# Editing a nanobody against SecB

The target was the preprotein translocase subunit SecB from Companilactobacillus.

Target sequence: MKLNGYSIKDLEYTKEKNRLEKYDSGFQYSPSVGVDFKENKSIVTLKISLKDGSSRFGVKLVIQGQFDISESLSKSGEDAIAEAMFVNGTAILFPYARSVISMITGLDSSSTVLLPTINTTELWENYSDKSKNNGK

Starting nanobody, numbered sequentially along the chain: ELQLVESGGGLVQAGGSLTVSCAASGRTAGIFLLGWSRQAPGKERELVAGIFGDGIIIYADTVKGRFTISRDNAKNTLYLQMNSLKPEDTAMYYCAAVRLLADLDFTSYWGQGTQVTVSG

Here is the predicted structure of the unmutated complex.
């Protein structure tokens, strides 16, 4: 698979106390995947919410990546393709999200915030179960 | 190499308006985020406003509705229009540019700043 581009779809950066109270503590992220099986293209959407441990700021980011699916992967079943895009596509897109957040925090203070590492395989299992439970 | 030069700072009465500008020269390729930060004496530097390459804009909560960031790509110039100024807006205002590198690292460039002083 190949990342062709990415874009920021939404961004909130706040230090306002009443907005921060609406954030969950720590770091959350939620990938989702759209696949065009005919054109062998995919969109991976990554939603991130971060509340600094000292509650100094909060960030919500929606970032989206456009991917080409390799010919070898395209010959797999649809579930295998969707899993690869979710797991590997998120792993490819996440460093760009980390860079966006680090750039913003770097302009606001002398210290930069780095996002933690993630386990996209665990998230795929949860994501695919929800899709099946919703009748898809 | 990329250079940033701010101008337009000065003394202004509370409630007044001021526009600061930042002229960019040199290598501008790969700039992903342009912004304004400010630092008052004895305080940490804080982000005021930023504009990403795709046009997404962010503002500090304390300036929303009063300040407007914009850019003129033909002139390689970044602007900050400051309205309804308050004494707490008194600070050195810095232009910043962030270049995204090939390995997803980044480099920040800073101007030398322009002083804004709000009296009243």
């Amino acid at each position: 698979m190949k990342l062709n581009g990415y874009s920021i779809k939404d961004l909130e950066y706040t230090k306002e106390k009443n907005r921060l109270e609406k954030y969950d503590s720590g770091f959350q992220y939620s990938p989702s995947v759209g696949v065009d099986f005919k054109e062998n293209k995919s969109i991976v959407t990554l939603k991130i919410s971060l509340k600094d441990g000292s509650s100094r700021f909060g960030v919500k980011l929606v970032i989206q990546g456009q991917f080409d699916i390799s010919e070898s992967l395209s010959k797999s079943g649809e579930d295998a393709i969707a899993e690869a895009m979710f797991v590997n596509g998120t792993a490819i897109l996440f460093p760009y999200a980390r860079s966006v957040i680090s750039m913003i925090t770097g302009l606001d203070s002398s210290s930069t915030v780095l996002l933690p590492t993630i386990n996209t395989t665990e998230l795929w299992e949860n994501y695919s179960d929800k899709s099946k439970n919703n009748g898809k | 190499e990329l250079q940033l030069v701010e101008s337009g700072g000065g003394l202004v009465q509370a409630g007044g308006s001021l526009t600061v500008s930042c002229a960019a020269s040199g290598r501008t390729a790969g700039i992903f985020l342009l912004g304004w930060s400010r630092q008052a004496p004895g305080k940490e530097r804080e982000l005021v406003a930023g504009i990403f390459g795709d046009g997404i804009i962010i503002y500090a909560d304390t300036v929303k509705g009063r300040f407007t960031i914009s850019r003129d790509n033909a002139k390689n110039t970044l602007y900050l229009q400051m309205n309804s100024l308050k004494p707490e807006d008194t600070a050195m205002y810095y232009c910043a540019a962030v270049r995204l590198l090939a390995d997803l690292d980044f480099t920040s460039y800073w101007g030398q700043g322009t002083q804004v002083t709000v009296s009243g």

All structures and effects on binding described here were computed, not measured.

## D54N+L104P

The binder's D54, in CDR2, hydrogen-bonded to the backbone of target I8. Its L104, in CDR3, lay against target P95 and Y96, with a backbone hydrogen bond to S99.

The variant underperformed in silico, so the starting design remained the parent sequence. N54 lost the hydrogen bond, while P104 kept leucine's contacts. Proline's rigidity may have strained the loop, but neither edit was tested alone.

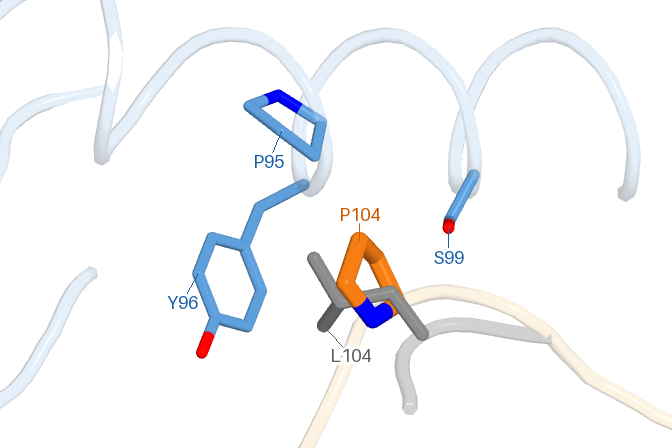
L104P is shown beside target P95, Y96 and S99, with the old side chain gray, the new one orange and target residues blue. Dashes in these pictures mark polar contacts in a single prediction; the text follows the consensus of the predictions, so the two can differ.

## D54N+L100W

The edit to D54, partner of the target's I8 backbone, returned alongside one to CDR3's L100, which touched target M103.

Predicted affinity rose, and this became the parent sequence. N54 held the hydrogen bond this time, and W100 spanned target Y6, S99 and M103. The broad indole ring may have buried more surface, though its contribution was not isolated.

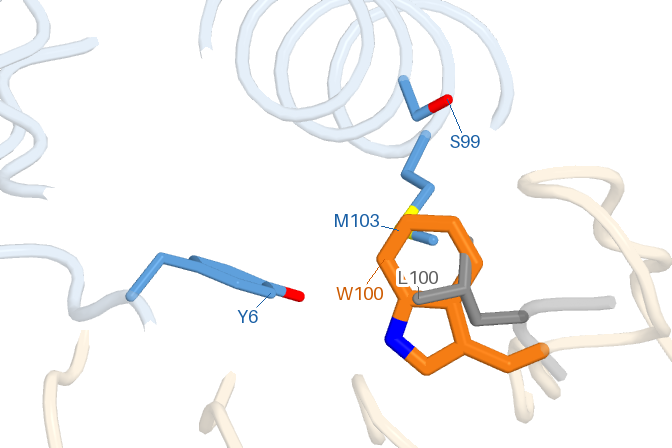
L100W is shown with target Y6, S99 and M103.

## I56V+I57T+L104A

In CDR2, I56 touched target I8 and I57 had no lasting contact. CDR3's L104 rested on target P95 and Y96.

The variant outperformed the parent sequence in silico, and all three edits were carried forward. The contacts persisted, including A104's backbone bond to target S99, so they did not explain the gain. Leucine's bulk was apparently dispensable.

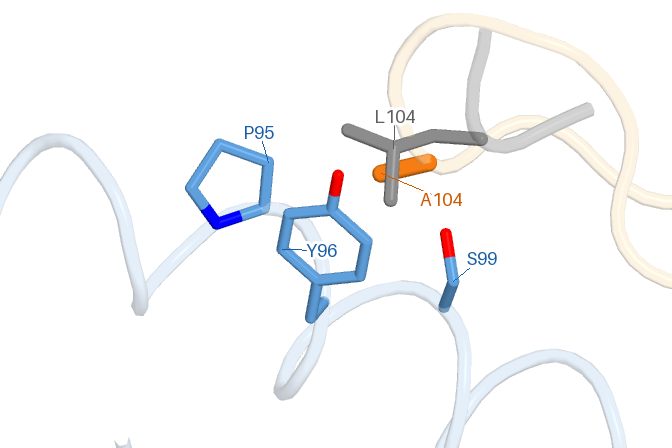
L104A appears beside target P95, Y96 and S99.

## R99K+W100L

Binder R99 had no steady partner. In the current parent sequence, W100 hydrogen-bonded to target Y6 and covered Y6, Y96, S99 and M103.

Predicted affinity was essentially unchanged, and neither edit was kept. K99 also lacked a partner, while L100 still reached target Y6 and M103. Tryptophan's extra contacts therefore seemed to be worth little.

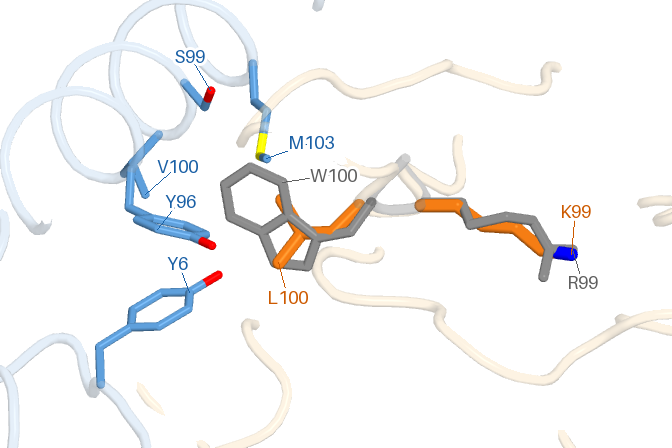
W100L and R99K are shown with target Y6, Y96, S99, V100 and M103.

## N54F+I58R+A104R+F106V

In CDR2, N54 bonded to the target's I8 backbone and I58 touched target L11 and I104. In CDR3, A104 met target P95 and Y96, and F106 lay along S99, S102 and M103.

The result was a large predicted loss, and the edits were discarded. The binder could not be placed reliably. Putting two long, charged arginines at hydrophobic contacts was one plausible cause.

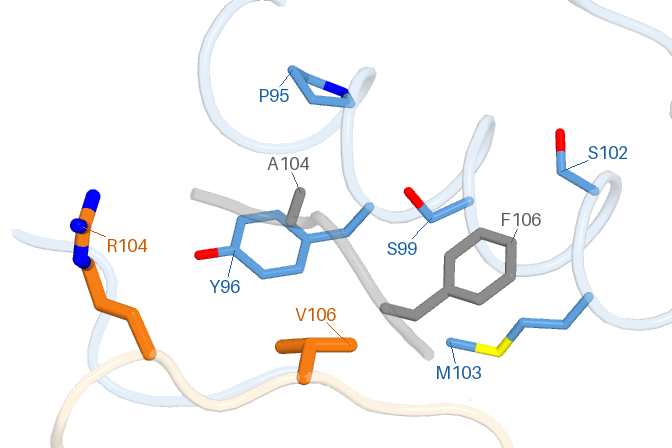
F106V and A104R are overlaid on the parent sequence's pose, beside target P95, Y96, S99, S102 and M103.

## F32L+F52M+A104I

CDR1's F32 contacted target Y6, I8, V100 and M103, while CDR2's F52 contacted target I8, L11, V100 and I104. Binder A104 sat against target P95 and Y96.

Predicted affinity fell sharply, and the parent sequence stood. No trustworthy binding geometry emerged. Both rings had bridged the target's strand and helix, a space that leucine and methionine may have filled poorly.

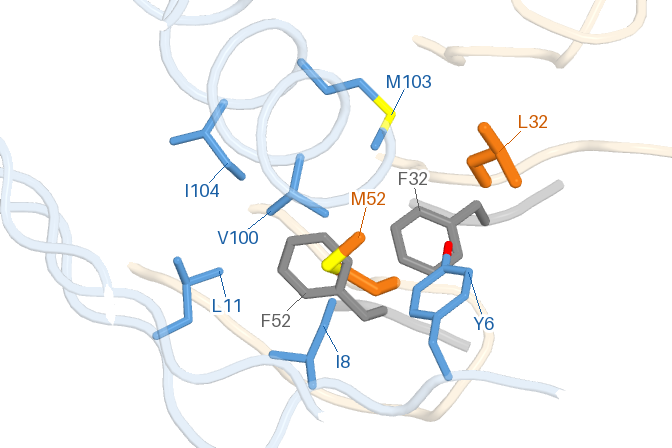
F52M and F32L appear among target Y6, I8, L11, V100, M103 and I104.

## F52L+N54S

Binder F52 occupied the hydrophobic patch of target I8, L11, V100 and I104, beside N54's bond to the I8 backbone.

This variant was predicted to bind far more weakly and was dropped. L52 reached only target I8, and S54 made no lasting contact. Both smaller side chains probably fell short of their partners.

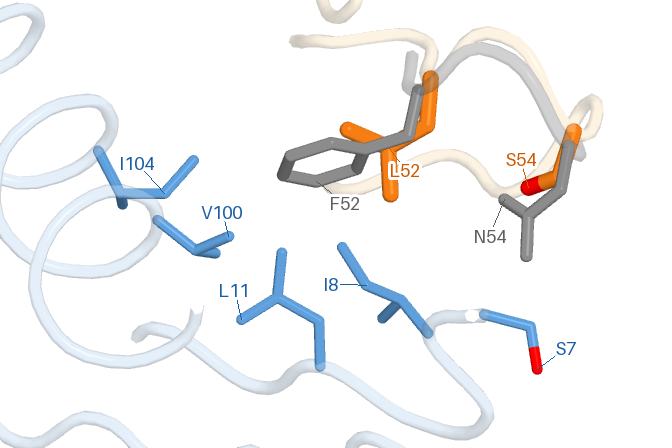
F52L and N54S are shown with target S7, I8, L11, V100 and I104.

## L33F+A104I+F106Q

CDR1's L33 touched target M103 and L107. Binder A104 met target P95 and Y96, and F106 covered target S99, S102 and M103.

The edits were predicted to impair binding and were not retained. F33 added target I104, and Q106 hydrogen-bonded to target S102 and the S99 backbone. However, binder I104 lost target Y96, and binder F52 lost target I104. The new polar bonds apparently did not repay the disturbed packing.

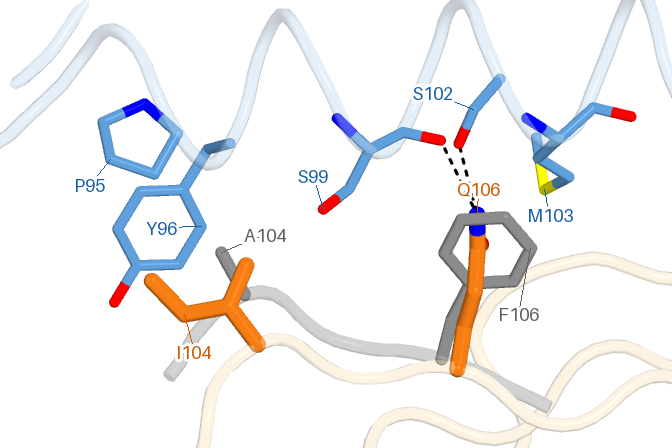
F106Q and A104I appear beside target P95, Y96, S99, S102 and M103.

## F52Y+Y59W+W100Y+F106P

Binder F52 sat between the target's strand and helix, while CDR2's Y59 only grazed target Y13. Binder W100 and F106 both touched target S99 and M103, among other residues.

The variant underperformed badly in silico and was set aside. Its placement was too uncertain to assign contacts. A hydroxyl in the hydrophobic patch, or proline replacing an aromatic ring in CDR3, could have contributed.

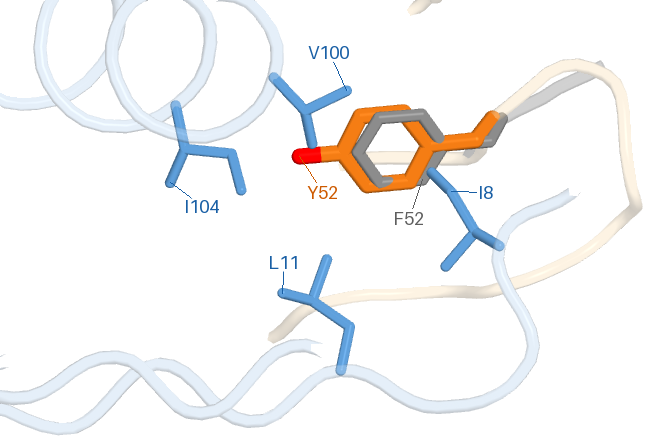
F52Y is overlaid on the parent sequence's pose, with target I8, L11, V100 and I104.

## G53D+I58V+W100L+S108T

CDR2's G53 and CDR3's S108 had no steady partners. Binder I58 touched target L11 and I104, and W100 covered target Y6, Y96, S99 and M103.

A predicted gain made this the new parent sequence. D53 made no lasting contact, V58 kept only target L11, L100 skimmed Y6 and M103, and T108 brushed L107. Framework R45 now bonded to target S109 through its own backbone. These mostly sparser contacts did not explain the improvement.

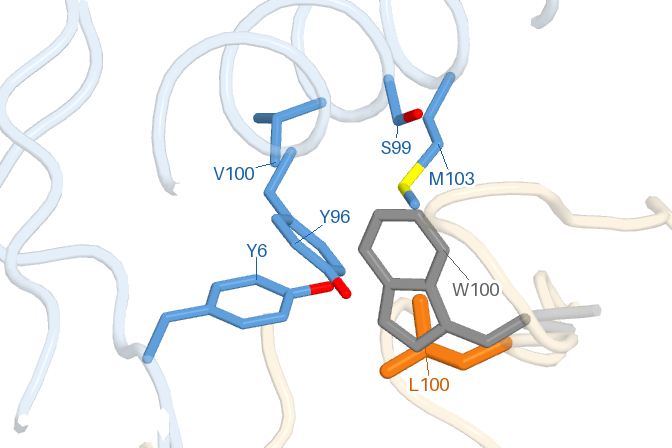
W100L is shown with target Y6, Y96, S99, V100 and M103.

## F32W+F52L+V58T

Binder F32 and F52 shared the surface around target I8 and V100, with V58 alongside on target L11.

Predicted affinity fell steeply, leaving the parent sequence in place. The model found no dependable arrangement for the complex. Enlarging one ring while removing the other may have spoiled their joint fit, and threonine added polarity at a hydrophobic contact.

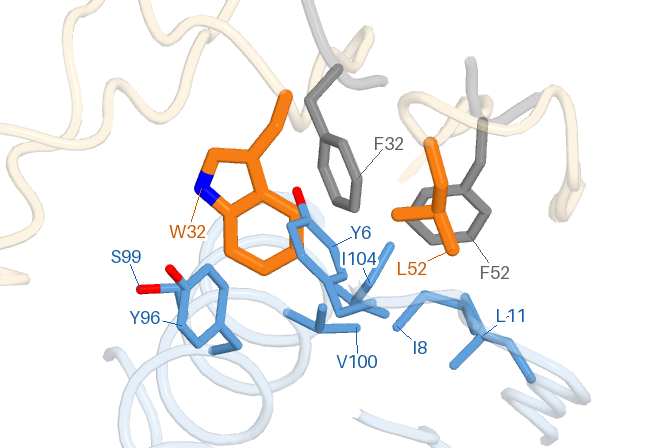
F32W and F52L appear among target Y6, I8, L11, Y96, S99, V100 and I104.

## F52I+N54I+V56L+D105Q

Binder F52, N54 and V56 all engaged target I8, with F52 also reaching L11, V100 and I104. CDR3's D105 only grazed target S99.

The variant was predicted to bind much more weakly and was rejected. I52 kept only target L11, I54 lost the hydrogen bond, and Q105 stayed peripheral. Binder L56 spread over target I8, D10 and L11, and binder D53 took over the backbone bond. These additions apparently could not replace the ring's bridge to the helix.

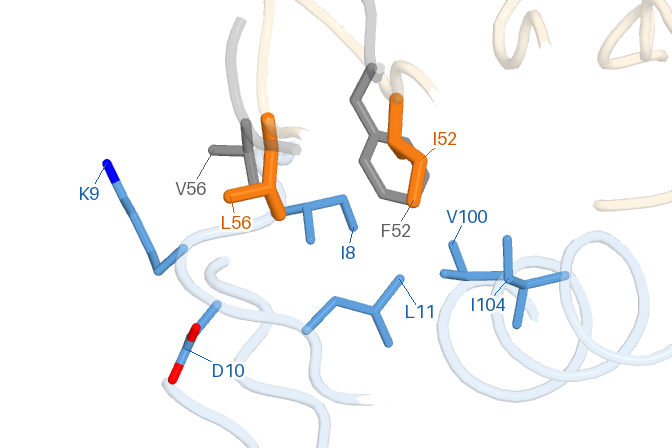
F52I and V56L are shown with target I8, K9, D10, L11, V100 and I104.

## V56A+A104P

Binder V56 touched target I8. A104 rested on target P95 and Y96, its backbone bonded to S99.

A large predicted loss followed, and neither edit was kept. A56 still touched target I8, but P104 merely brushed target R98 and S99, without the hydrogen bond. Binder F32 and N54 also lost their hold on I8. Proline may have reshaped CDR3 and shifted the binder, although it had preserved local contacts in an earlier background and V56A could share the blame.

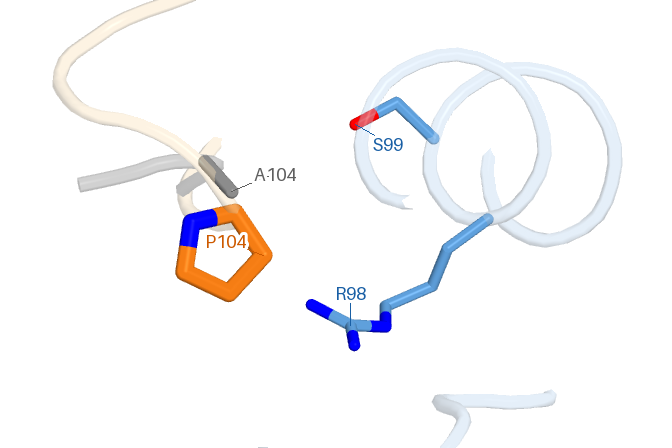
A104P appears beside target R98 and S99, with the old binder overlaid on the new pose.

## F32Y+F52Y+V58Y+F106L

Binder F32 and F52 covered the patch around target I8 and V100. V58 touched target L11, and F106 lay on target S99, S102 and M103.

These edits were predicted to impair binding severely and were discarded. Y32 and L106 kept their predecessors' partners. Y52 traded target I104 for M103 and bonded to the V100 backbone, while Y58 moved to target Y13 and I104. Framework L47 and D61 lost contacts across target Y13 to K15, suggesting that the added bulk displaced the framework.

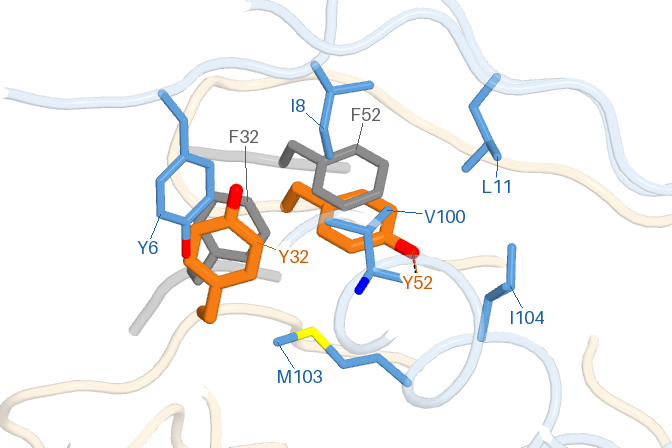
F52Y and F32Y are shown among target Y6, I8, L11, V100, M103 and I104.

## F32I+N54Y+A104Y+D105F

Binder F32 touched target Y6, I8, V100 and M103, and N54 bonded to the I8 backbone. A104 met target P95 and Y96, while D105 skimmed S99.

The variant underperformed in silico and was not adopted. I32 retained only target M103, and Y54 exchanged the hydrogen bond for contact with Y6. Y104 preserved alanine's contacts, and F105 found no steady partner. The loosened grip around target I8 was a likely cause.

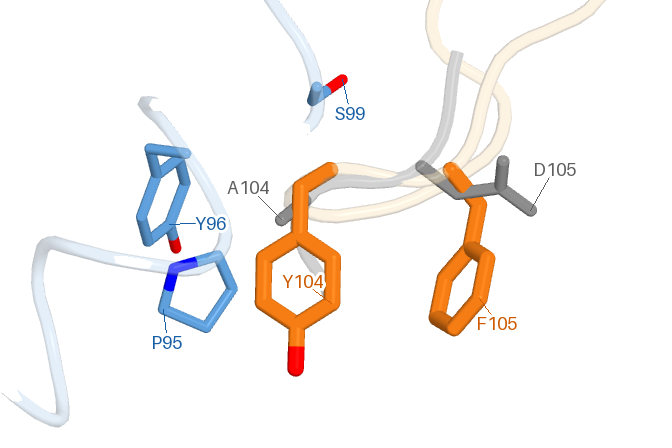
A104Y and D105F appear beside target P95, Y96 and S99.

## G53D+D54N+I56V+I57T+I58V+L104A+S108T

The best design carried these net edits, with position 100 back at leucine. It far outperformed the starting nanobody in silico, and its interface was modelled with confidence.

Final sequence: ELQLVESGGGLVQAGGSLTVSCAASGRTAGIFLLGWSRQAPGKERELVAGIFDNGVTVYADTVKGRFTISRDNAKNTLYLQMNSLKPEDTAMYYCAAVRLLADADFTTYWGQGTQVTVSG

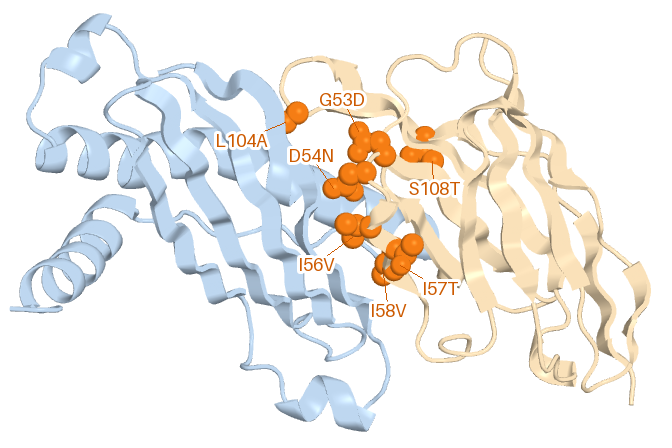
The final complex is shown with the target pale blue, the binder pale orange and side chains that differ from the start as orange spheres.

The predictions favored phenylalanine at binder positions 32 and 52, bridging the target's strand (Y6, I8, L11) and helix (V100, M103, I104), and at 106, lying along that helix. Every variant replacing one of these rings lost predicted affinity, although each also carried other edits.

Around this core, they favored a side chain at binder 54 able to hydrogen-bond to the target's I8 backbone, and modest aliphatic residues at 56 and 58. Alanine sufficed at binder 104, whose backbone bonded to target S99, and 100 accepted leucine or tryptophan. The unedited framework supplied further contacts, with S37, R45, L47 and W110 around target L107 and a salt bridge from D61 to target R19.

The predictions disfavored combinations that put proline at binder 104 or 106, placed bulky or charged residues at 58, or traded the three phenylalanines for aliphatic or more polar side chains.